Client: The target is a DNA alkylation repair enzyme, and its largely helical site mixes greasy and aromatic side chains with arginines and lysines. How does a minibinder cover the former while accommodating those charges?

The target sequence: MPSNVRTPRALAVGVCQKWAESENRWLRRAAAVSLIVPAKKGEFLEEAFRIADILFEDTGDLVQKGYGWLLNEESRKQRDEVFAYVQTKKQSMPRAALRYAIELMPQEMRREAMRKDWK

The starting binder: NEDIATEEEQEIFFELLEQLARELADADSAGDSDEIVRLIKEWLKKAAKLPTEFKKFVRKFKYHFLVLATEDEEAYDKVEKAVDDYLASN

Computed backbone of the complex, before any changes:
């Protein structure tokens, strides 16, 4: 049995943050995608937001949908927290990422997040 | 000596990784450690058909795979061995 069988979560998150700063678009997307499993359980909430923040200015659809997917999975257990994050960022959040992040939310919340005009 | 991946090969690798992430998330939600091991082994077989450049990438993912298996020592050992065997191949 390995002497250090449980890799610290801090080490795994540190690798993801390094990847999020990579010049390679596939590594930037992988930074978000690699956290999907714990995100579905509601884990790594603050780390997911940090990864999304690092990737926020990325103009590529590939990366935008990556962190959109990460936020989508976090929203399963952390719905209100993800909604609040989106609400504070929605003026500048790429629409591909926004649509993905809110996909699982109730229709009322999705409409509010996507609202362009008050009517 | 790493084979350099084309853009098409990068797209294939990414789509395989995305498929794995979806399947792992479901298996983990079900508490099915044997399924987690099986999914990772099947994915590694597919990755082995792609350029060796991706071994550098998979080496970094080893920690993510191990995190998924941390609550089951037998699953952890099987995943670690499968990843190490893939990395050592060629």
């Amino acid at each position: 049995m390995p002497s250090n069988v449980r890799t610290p979560r801090a080490l795994a998150v540190g690798v993801c943050q390094k990847w999020a700063e990579s010049e390679n678009r596939w590594l930037r997307r992988a930074a978000a995608v690699s956290l999907i499993v714990p995100a579905k359980k509601g884990e790594f909430l603050e780390e997911a937001f940090r990864i999304a923040d690092i990737l926020f200015e990325d103009t590529g659809d590939l990366v935008q949908k990556g962190y959109g997917w990460l936020l989508n999975e976090e929203s399963r257990k952390q719905r209100d927290e993800v909604f609040a994050y989106v609400q504070t960022k929605k003026q500048s959040m790429p629409r591909a990422a926004l649509r993905y992040a809110i996909e699982l939310m109730p229709q009322e919340m999705r409409r509010e997040a996507m609202r362009k005009d008050w009517k | 000596n790493e084979d350099i991946a084309t853009e098409e090969e990068q797209e294939i690798f990414f789509e395989l990784l995305e498929q794995l992430a979806r399947e792992l998330a479901d298996a983990d939600s079900a508490g099915d450690s044997d399924e987690i091991v099986r999914l990772i082994k099947e994915w590694l077989k597919k990755a082995a058909k792609l350029p060796t450049e991706f071994k550098k990438f998979v080496r970094k993912f080893k920690y993510h795979f191990l995190v998924l298996a941390t609550e089951d020592e037998e699953a952890y050992d099987k995943v670690e061995k499968a990843v190490d065997d893939y990395l050592a191949s060629n």

Consultant: We can compare mutations of the binder, judging each trial against the best design so far. All structures and binding effects here are computed predictions, not experimental results.

Client: What about phenylalanine 57 to histidine, leucine 68 to isoleucine and threonine 70 to glutamate?

Consultant: Predicted affinity is far higher, and all three carry forward. The start has no reliable placement on the target. Now His57 rests on target Leu27, Ile68 meets target Val37, and Glu70 forms a salt bridge with target Arg9. No single mutation can take the credit.

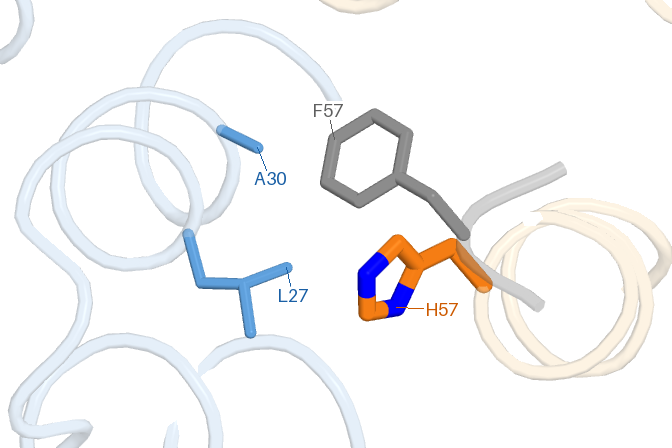
Phenylalanine 57 (gray) to histidine (orange), with target Leu27 and Ala30 in blue. The close-ups each come from a single predicted structure, whose polar contacts are dashed; only those that persist from model to model count as bonds in the text.

Client: Glutamate 15 to tryptophan, with leucine 66 to tyrosine?

Consultant: That design is far less likely to bind, by the model. Position 15 has no lasting contact either way, and 66 still touches target Pro8. Binder Lys60 and Tyr63 lose target Trp19 and Val15 respectively, so the added bulk may shift the binder's third helix.

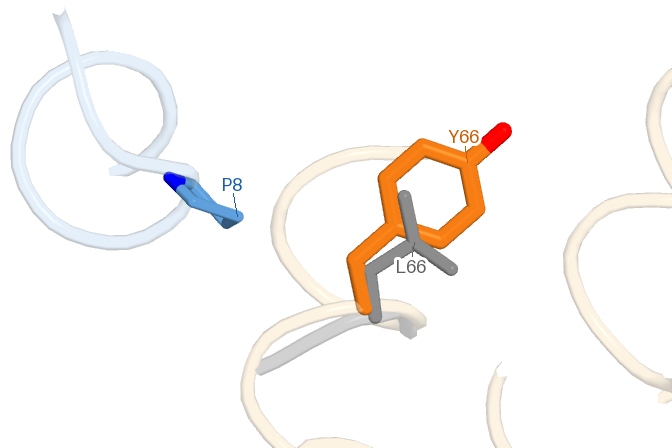
Leucine 66 to tyrosine, beside target Pro8.

Client: Histidine 57 to valine and tyrosine 63 to phenylalanine?

Consultant: Predicted affinity is far lower. Val57 keeps target Leu27, while Phe63, lacking the hydroxyl, keeps target Leu11 and Ala12 but loses Val15. Either mutation could be responsible.

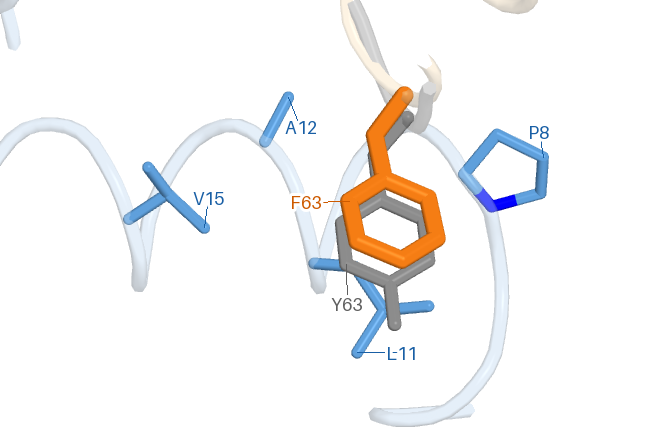
Tyrosine 63 to phenylalanine, near target Leu11, Ala12 and Val15.

Client: Glutamate 18 to aspartate, plus glutamate 71 to lysine?

Consultant: Binding is more likely, by the model, and both are kept. The shorter Asp18 retains the salt bridge to target Arg29 but leaves target Trp69. Position 71 gives up a glancing contact with target Lys41. These contacts do not explain the gain.

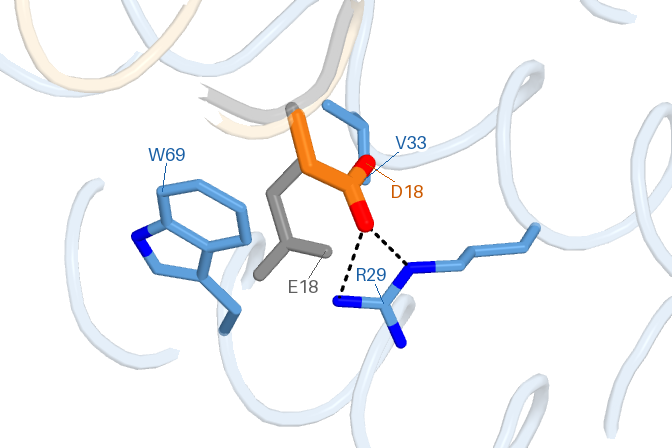
Glutamate 18 to aspartate, with target Arg29 and Trp69.

Client: How about alanine 25 to tryptophan and tyrosine 63 to glutamate?

Consultant: Predicted affinity is much lower. Where alanine grazes target Val37 and Lys40, Trp25 lies against both and hydrogen-bonds to target Glu73. But Glu63 loses target Val15, and contacts elsewhere with target Trp26, Ser34 and Lys41 are lost. A charge beside nonpolar target Leu11 and Ala12 may be costly, as may the tryptophan's bulk.

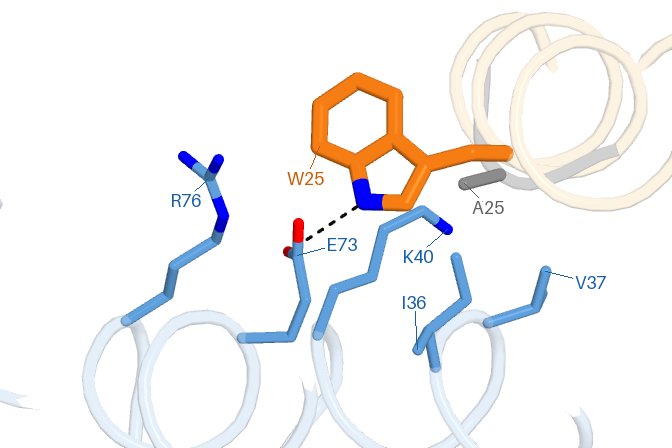
Alanine 25 to tryptophan, near target Val37, Lys40 and Glu73.

Client: Alanine 21 to valine, with phenylalanine 61 to leucine?

Consultant: Predicted affinity is higher, so both join the best design so far. Ala21 reaches only target Ile36, whereas valine adds Val33 and Trp69, plausibly filling a hydrophobic gap. Leu61 keeps target Trp19 and releases Ser34. The trial does not separate their contributions.

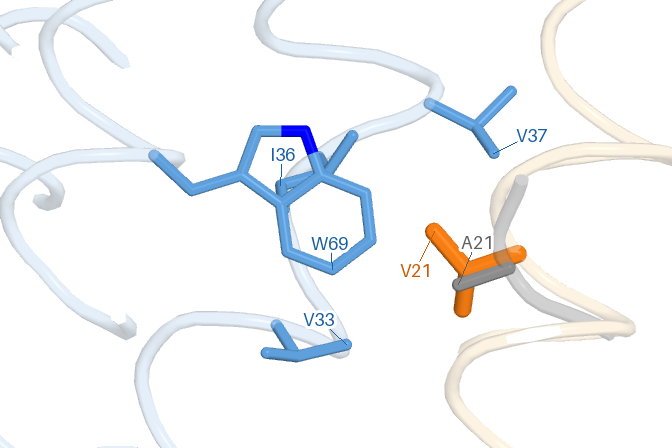
Alanine 21 to valine, among target Val33, Ile36 and Trp69.

Client: Aspartate 28 to serine and isoleucine 68 to valine?

Consultant: Predicted affinity is about the same, and a tie is not carried forward. Ser28 leaves target Val37 and trades a salt bridge with target Lys41 for a hydrogen bond. The smaller Val68 still reaches target Val37.

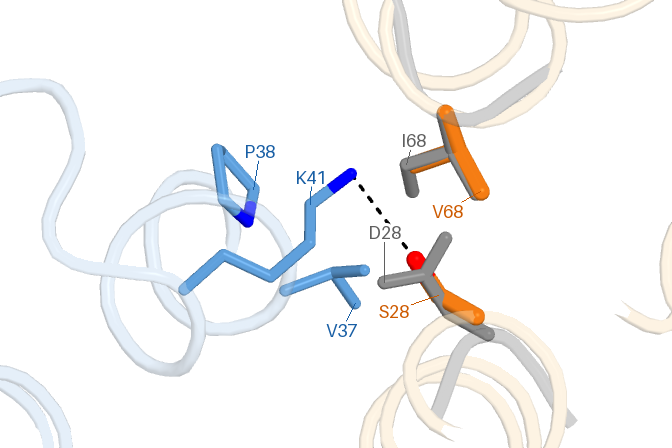
Aspartate 28 to serine and isoleucine 68 to valine, by target Val37 and Lys41.

Client: Lysine 60 to aspartate, with tyrosine 63 to proline?

Consultant: By the model, binding is about as likely. Asp60 keeps its neighbors and adds a salt bridge to target Lys18 and a hydrogen bond to target Trp19. Pro63 and binder His64 both lose target Val15. Proline tends to strain helices, so gains and losses may cancel.

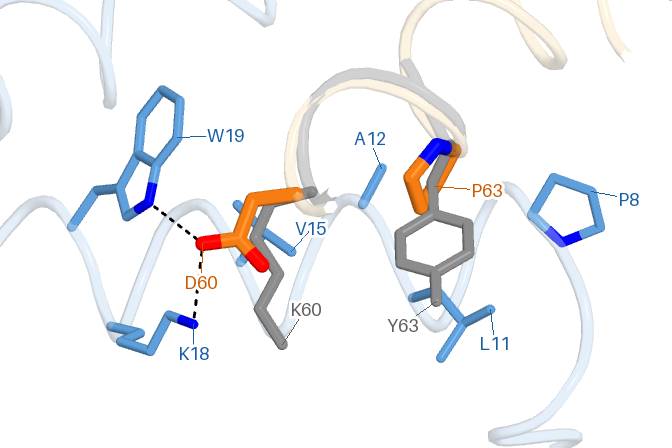
Tyrosine 63 to proline and lysine 60 to aspartate, near target Val15, Lys18 and Trp19.

Client: Glutamate 2 to asparagine and histidine 64 to phenylalanine?

Consultant: Predicted affinity hardly moves. Position 2 loses only a faint touch on target Leu27. Phe64 forfeits hydrogen bonds to target Ser34 and the Ala12 backbone, but keeps histidine's packing and adds target Leu35, which may compensate.

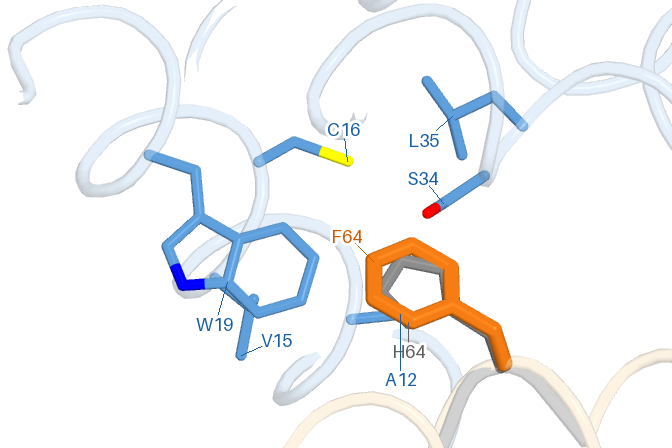
Histidine 64 to phenylalanine, with target Ala12, Ser34 and Leu35.

Client: And glutamate 2 to asparagine with alanine 25 to serine?

Consultant: The model finds binding about equally likely. Asn2 stays clear of the target. The Ser25 hydroxyl turns a marginal contact with target Lys40 into a hydrogen bond, while binder Asp26 loses its salt bridge to that lysine, perhaps an even exchange.

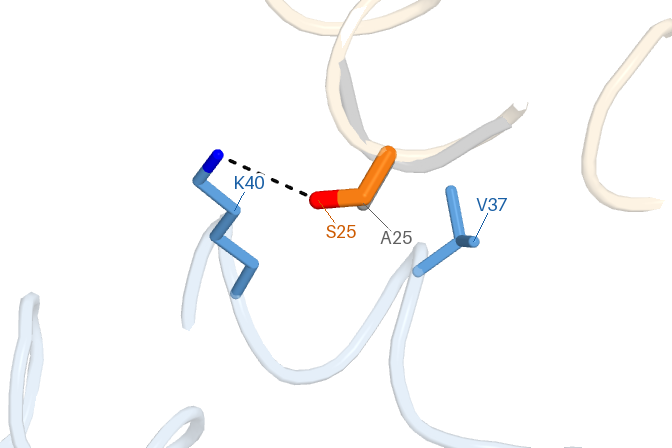
Alanine 25 to serine, beside target Val37 and Lys40.

Client: Glutamate 2 to asparagine, arginine 22 to isoleucine and histidine 64 to phenylalanine?

Consultant: Predicted affinity stays level. Asn2 and Phe64 behave as before, and Ile22 lies against target Trp69 as arginine does, suggesting that this contact needs no charge.

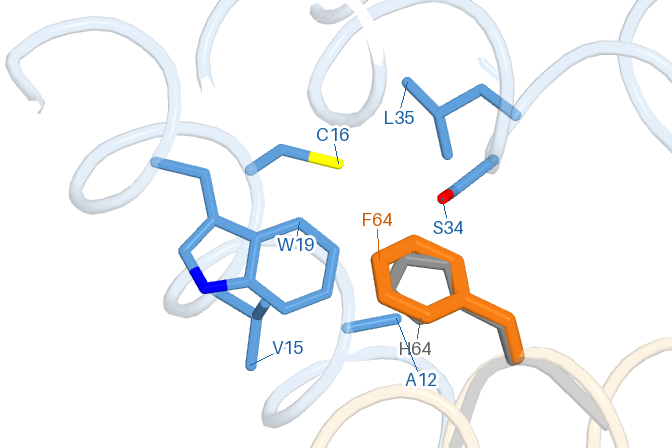
Histidine 64 to phenylalanine, near target Val15, Cys16 and Leu35.

Client: Valine 21 to methionine, arginine 22 to leucine and glutamate 70 to glutamine?

Consultant: There is little change in predicted affinity. Met21 keeps target Val33 and Ile36 and swaps Trp69 for Ser34, while Leu22 still covers target Trp69. Neutral Gln70 loses the bridge to target Arg9, which appears dispensable in this combination.

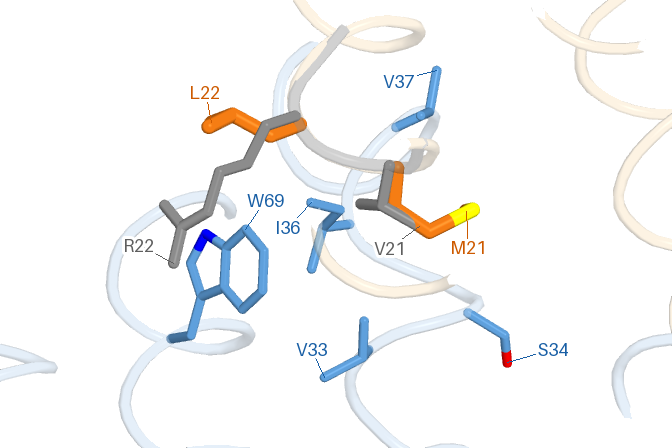
Valine 21 to methionine and arginine 22 to leucine, by target Val33, Ile36 and Trp69.

Client: Glutamate 7 to tyrosine, plus tyrosine 76 to isoleucine?

Consultant: Binding is roughly as likely, by the model. Glu7 forms a salt bridge with target Arg25 and a hydrogen bond with Trp26, whereas Tyr7 only hydrogen-bonds to the arginine. Position 76 loses a slight brush with target Pro8.

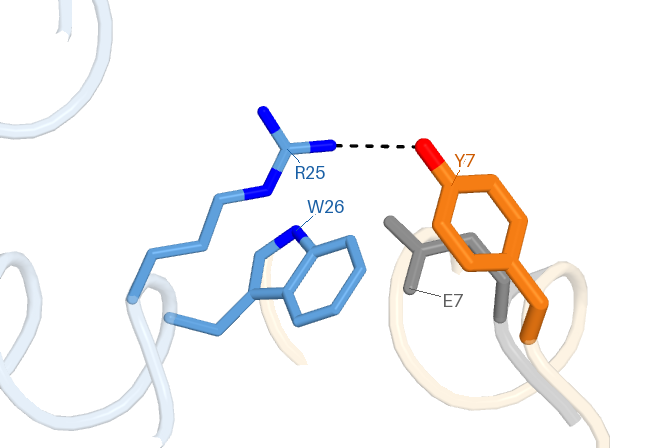
Glutamate 7 to tyrosine, with target Arg25 and Trp26.

Client: Leucine 61 to phenylalanine, tyrosine 63 to tryptophan and valine 67 to alanine?

Consultant: Predicted affinity is lower, so none is kept. Phe61 regains target Ser34, and Ala67 still touches target Pro8 and Arg9. However, Trp63 loses target Pro8 and Val15, and binder Glu70 loses its salt bridge. The resized side chains may seat this helix less well.

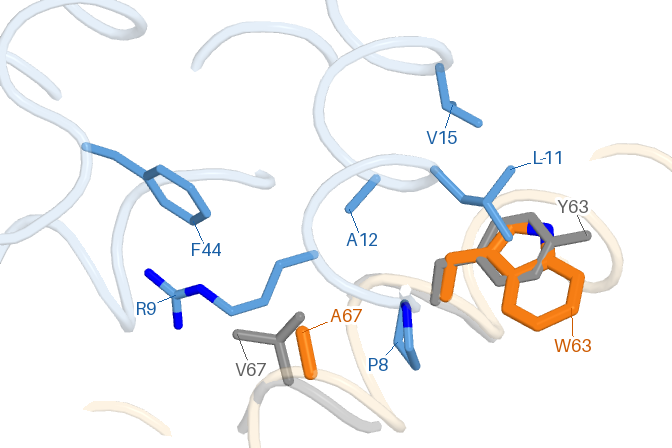
Tyrosine 63 to tryptophan and valine 67 to alanine, near target Pro8, Arg9 and Val15.

Client: Leucine 66 to serine and tyrosine 76 to glycine?

Consultant: Predicted affinity is essentially unchanged. Ser66 still meets target Pro8, though Gly76 and binder Tyr63 no longer do. Large side chains seem unnecessary at 66 and 76.

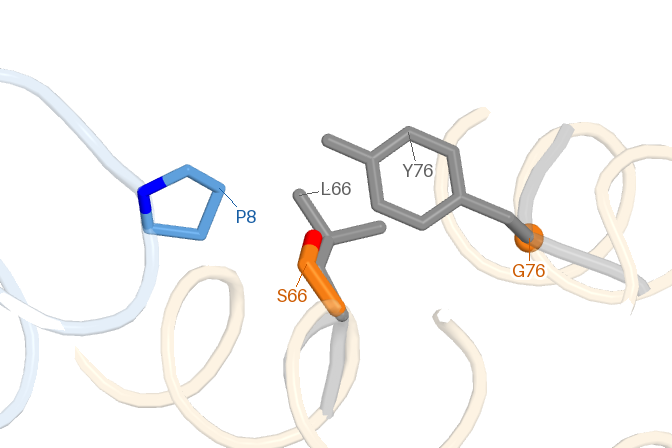
Leucine 66 to serine and tyrosine 76 to glycine, with target Pro8.

Client: Phenylalanine 14 to alanine, with aspartate 18 to glutamine?

Consultant: The model makes this far less likely to bind. The Phe14 ring spans target Trp26, Leu27 and Ala30, but alanine reaches only Trp26. Gln18 reduces the salt bridge with target Arg29 to a hydrogen bond, and polar links to target Asn24, Trp26 and Lys40 vanish. Lost hydrophobic cover and lost charge may both contribute.

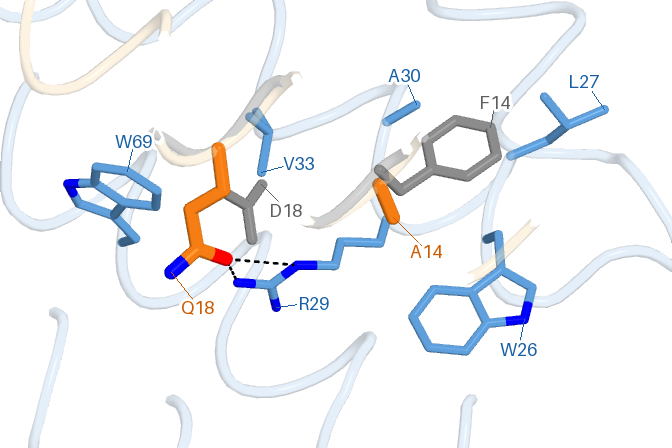
Aspartate 18 to glutamine and phenylalanine 14 to alanine, by target Trp26, Leu27 and Arg29.

Client: Glutamate 7 to leucine and phenylalanine 14 to asparagine?

Consultant: Predicted affinity is lower. Leu7 cannot make glutamate's polar links to target Arg25 and Trp26. Asn14 touches target Trp26 and hydrogen-bonds to its backbone, but loses Leu27 and Ala30. Both replacements of Phe14 thus suggest that its ring matters, though neither comes alone.

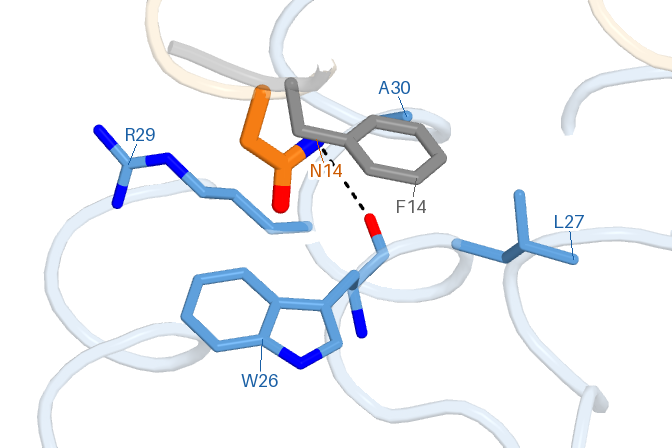
Phenylalanine 14 to asparagine, near target Trp26, Leu27 and Ala30.

Client: Glutamine 10 to methionine, with histidine 64 to phenylalanine?

Consultant: Predicted affinity holds about steady. Met10 stays against target Trp26 without glutamine's hydrogen bond to Asn24, and Phe64 again exchanges hydrogen bonds for contact with target Leu35.

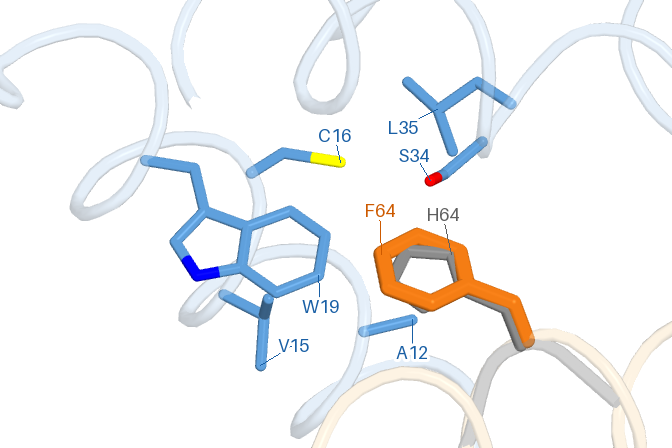
Histidine 64 to phenylalanine, among target Ala12, Cys16, Ser34 and Leu35.

Client: Glutamate 11 to tyrosine and tyrosine 63 to valine?

Consultant: Binding is about as likely as before, by the model. Position 11 leans on target Trp26 either way. Val63 keeps target Leu11 and Ala12 but loses Pro8 and Val15, so losing Val15 cannot by itself explain the poorer variants at 63.

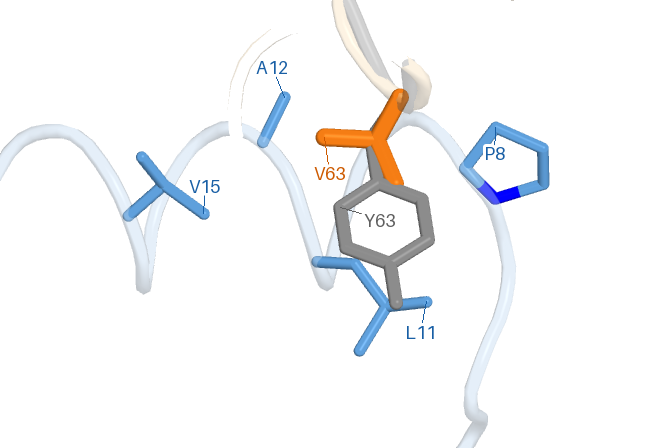
Tyrosine 63 to valine, with target Pro8, Leu11, Ala12 and Val15.

Client: Which design is best overall?

Consultant: The one carrying Asp18, Val21, His57, Leu61, Ile68, Glu70 and Lys71. Its predicted affinity is far higher than the start's, and its interface is modelled with confidence.

Its sequence: NEDIATEEEQEIFFELLDQLVRELADADSAGDSDEIVRLIKEWLKKAAKLPTEFKKHVRKLKYHFLVIAEKDEEAYDKVEKAVDDYLASN

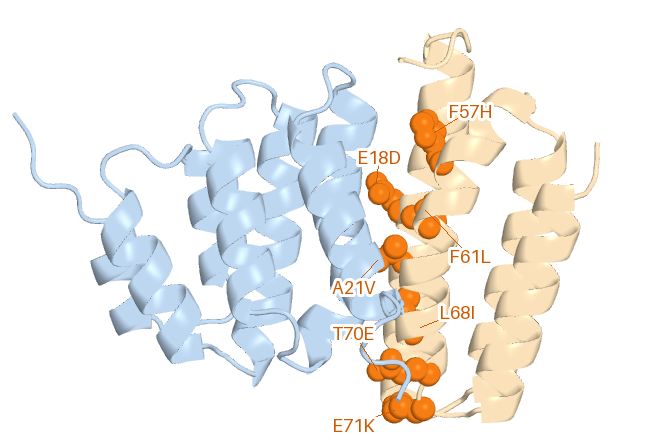
The final complex, with the target pale blue, the binder pale orange and side chains that differ from the start as orange spheres.

Client: So what does this target want from a binder?

Consultant: The predictions favor two helices offering hydrophobic contacts bordered by acidic groups. On the binder's first helix, that means a ring at 14 over target Trp26, Leu27 and Ala30, a medium nonpolar side chain at 21 against target Val33 and Ile36, and aspartate at 18 facing target Arg29. Binder Glu7, Asp26, Asp28 and Glu70 pair with target Arg25, Lys40, Lys41 and Arg9, although each bridge is absent from some variant of similar predicted affinity.

On the third helix, they favor His57 on target Leu27, Leu61 on target Trp19, histidine or phenylalanine at 64 against target Val15, Cys16 and Ser34, and isoleucine or valine at 68 on target Val37. Tyrosine is the safest choice at 63, with valine and proline tolerated in their combinations.

They disfavor designs with a small or polar residue at 14, with phenylalanine, glutamate or tryptophan at 63, or with large aromatics at 15 and 66 together. Each caution rests on combined mutations, so the blame on any one position remains an inference.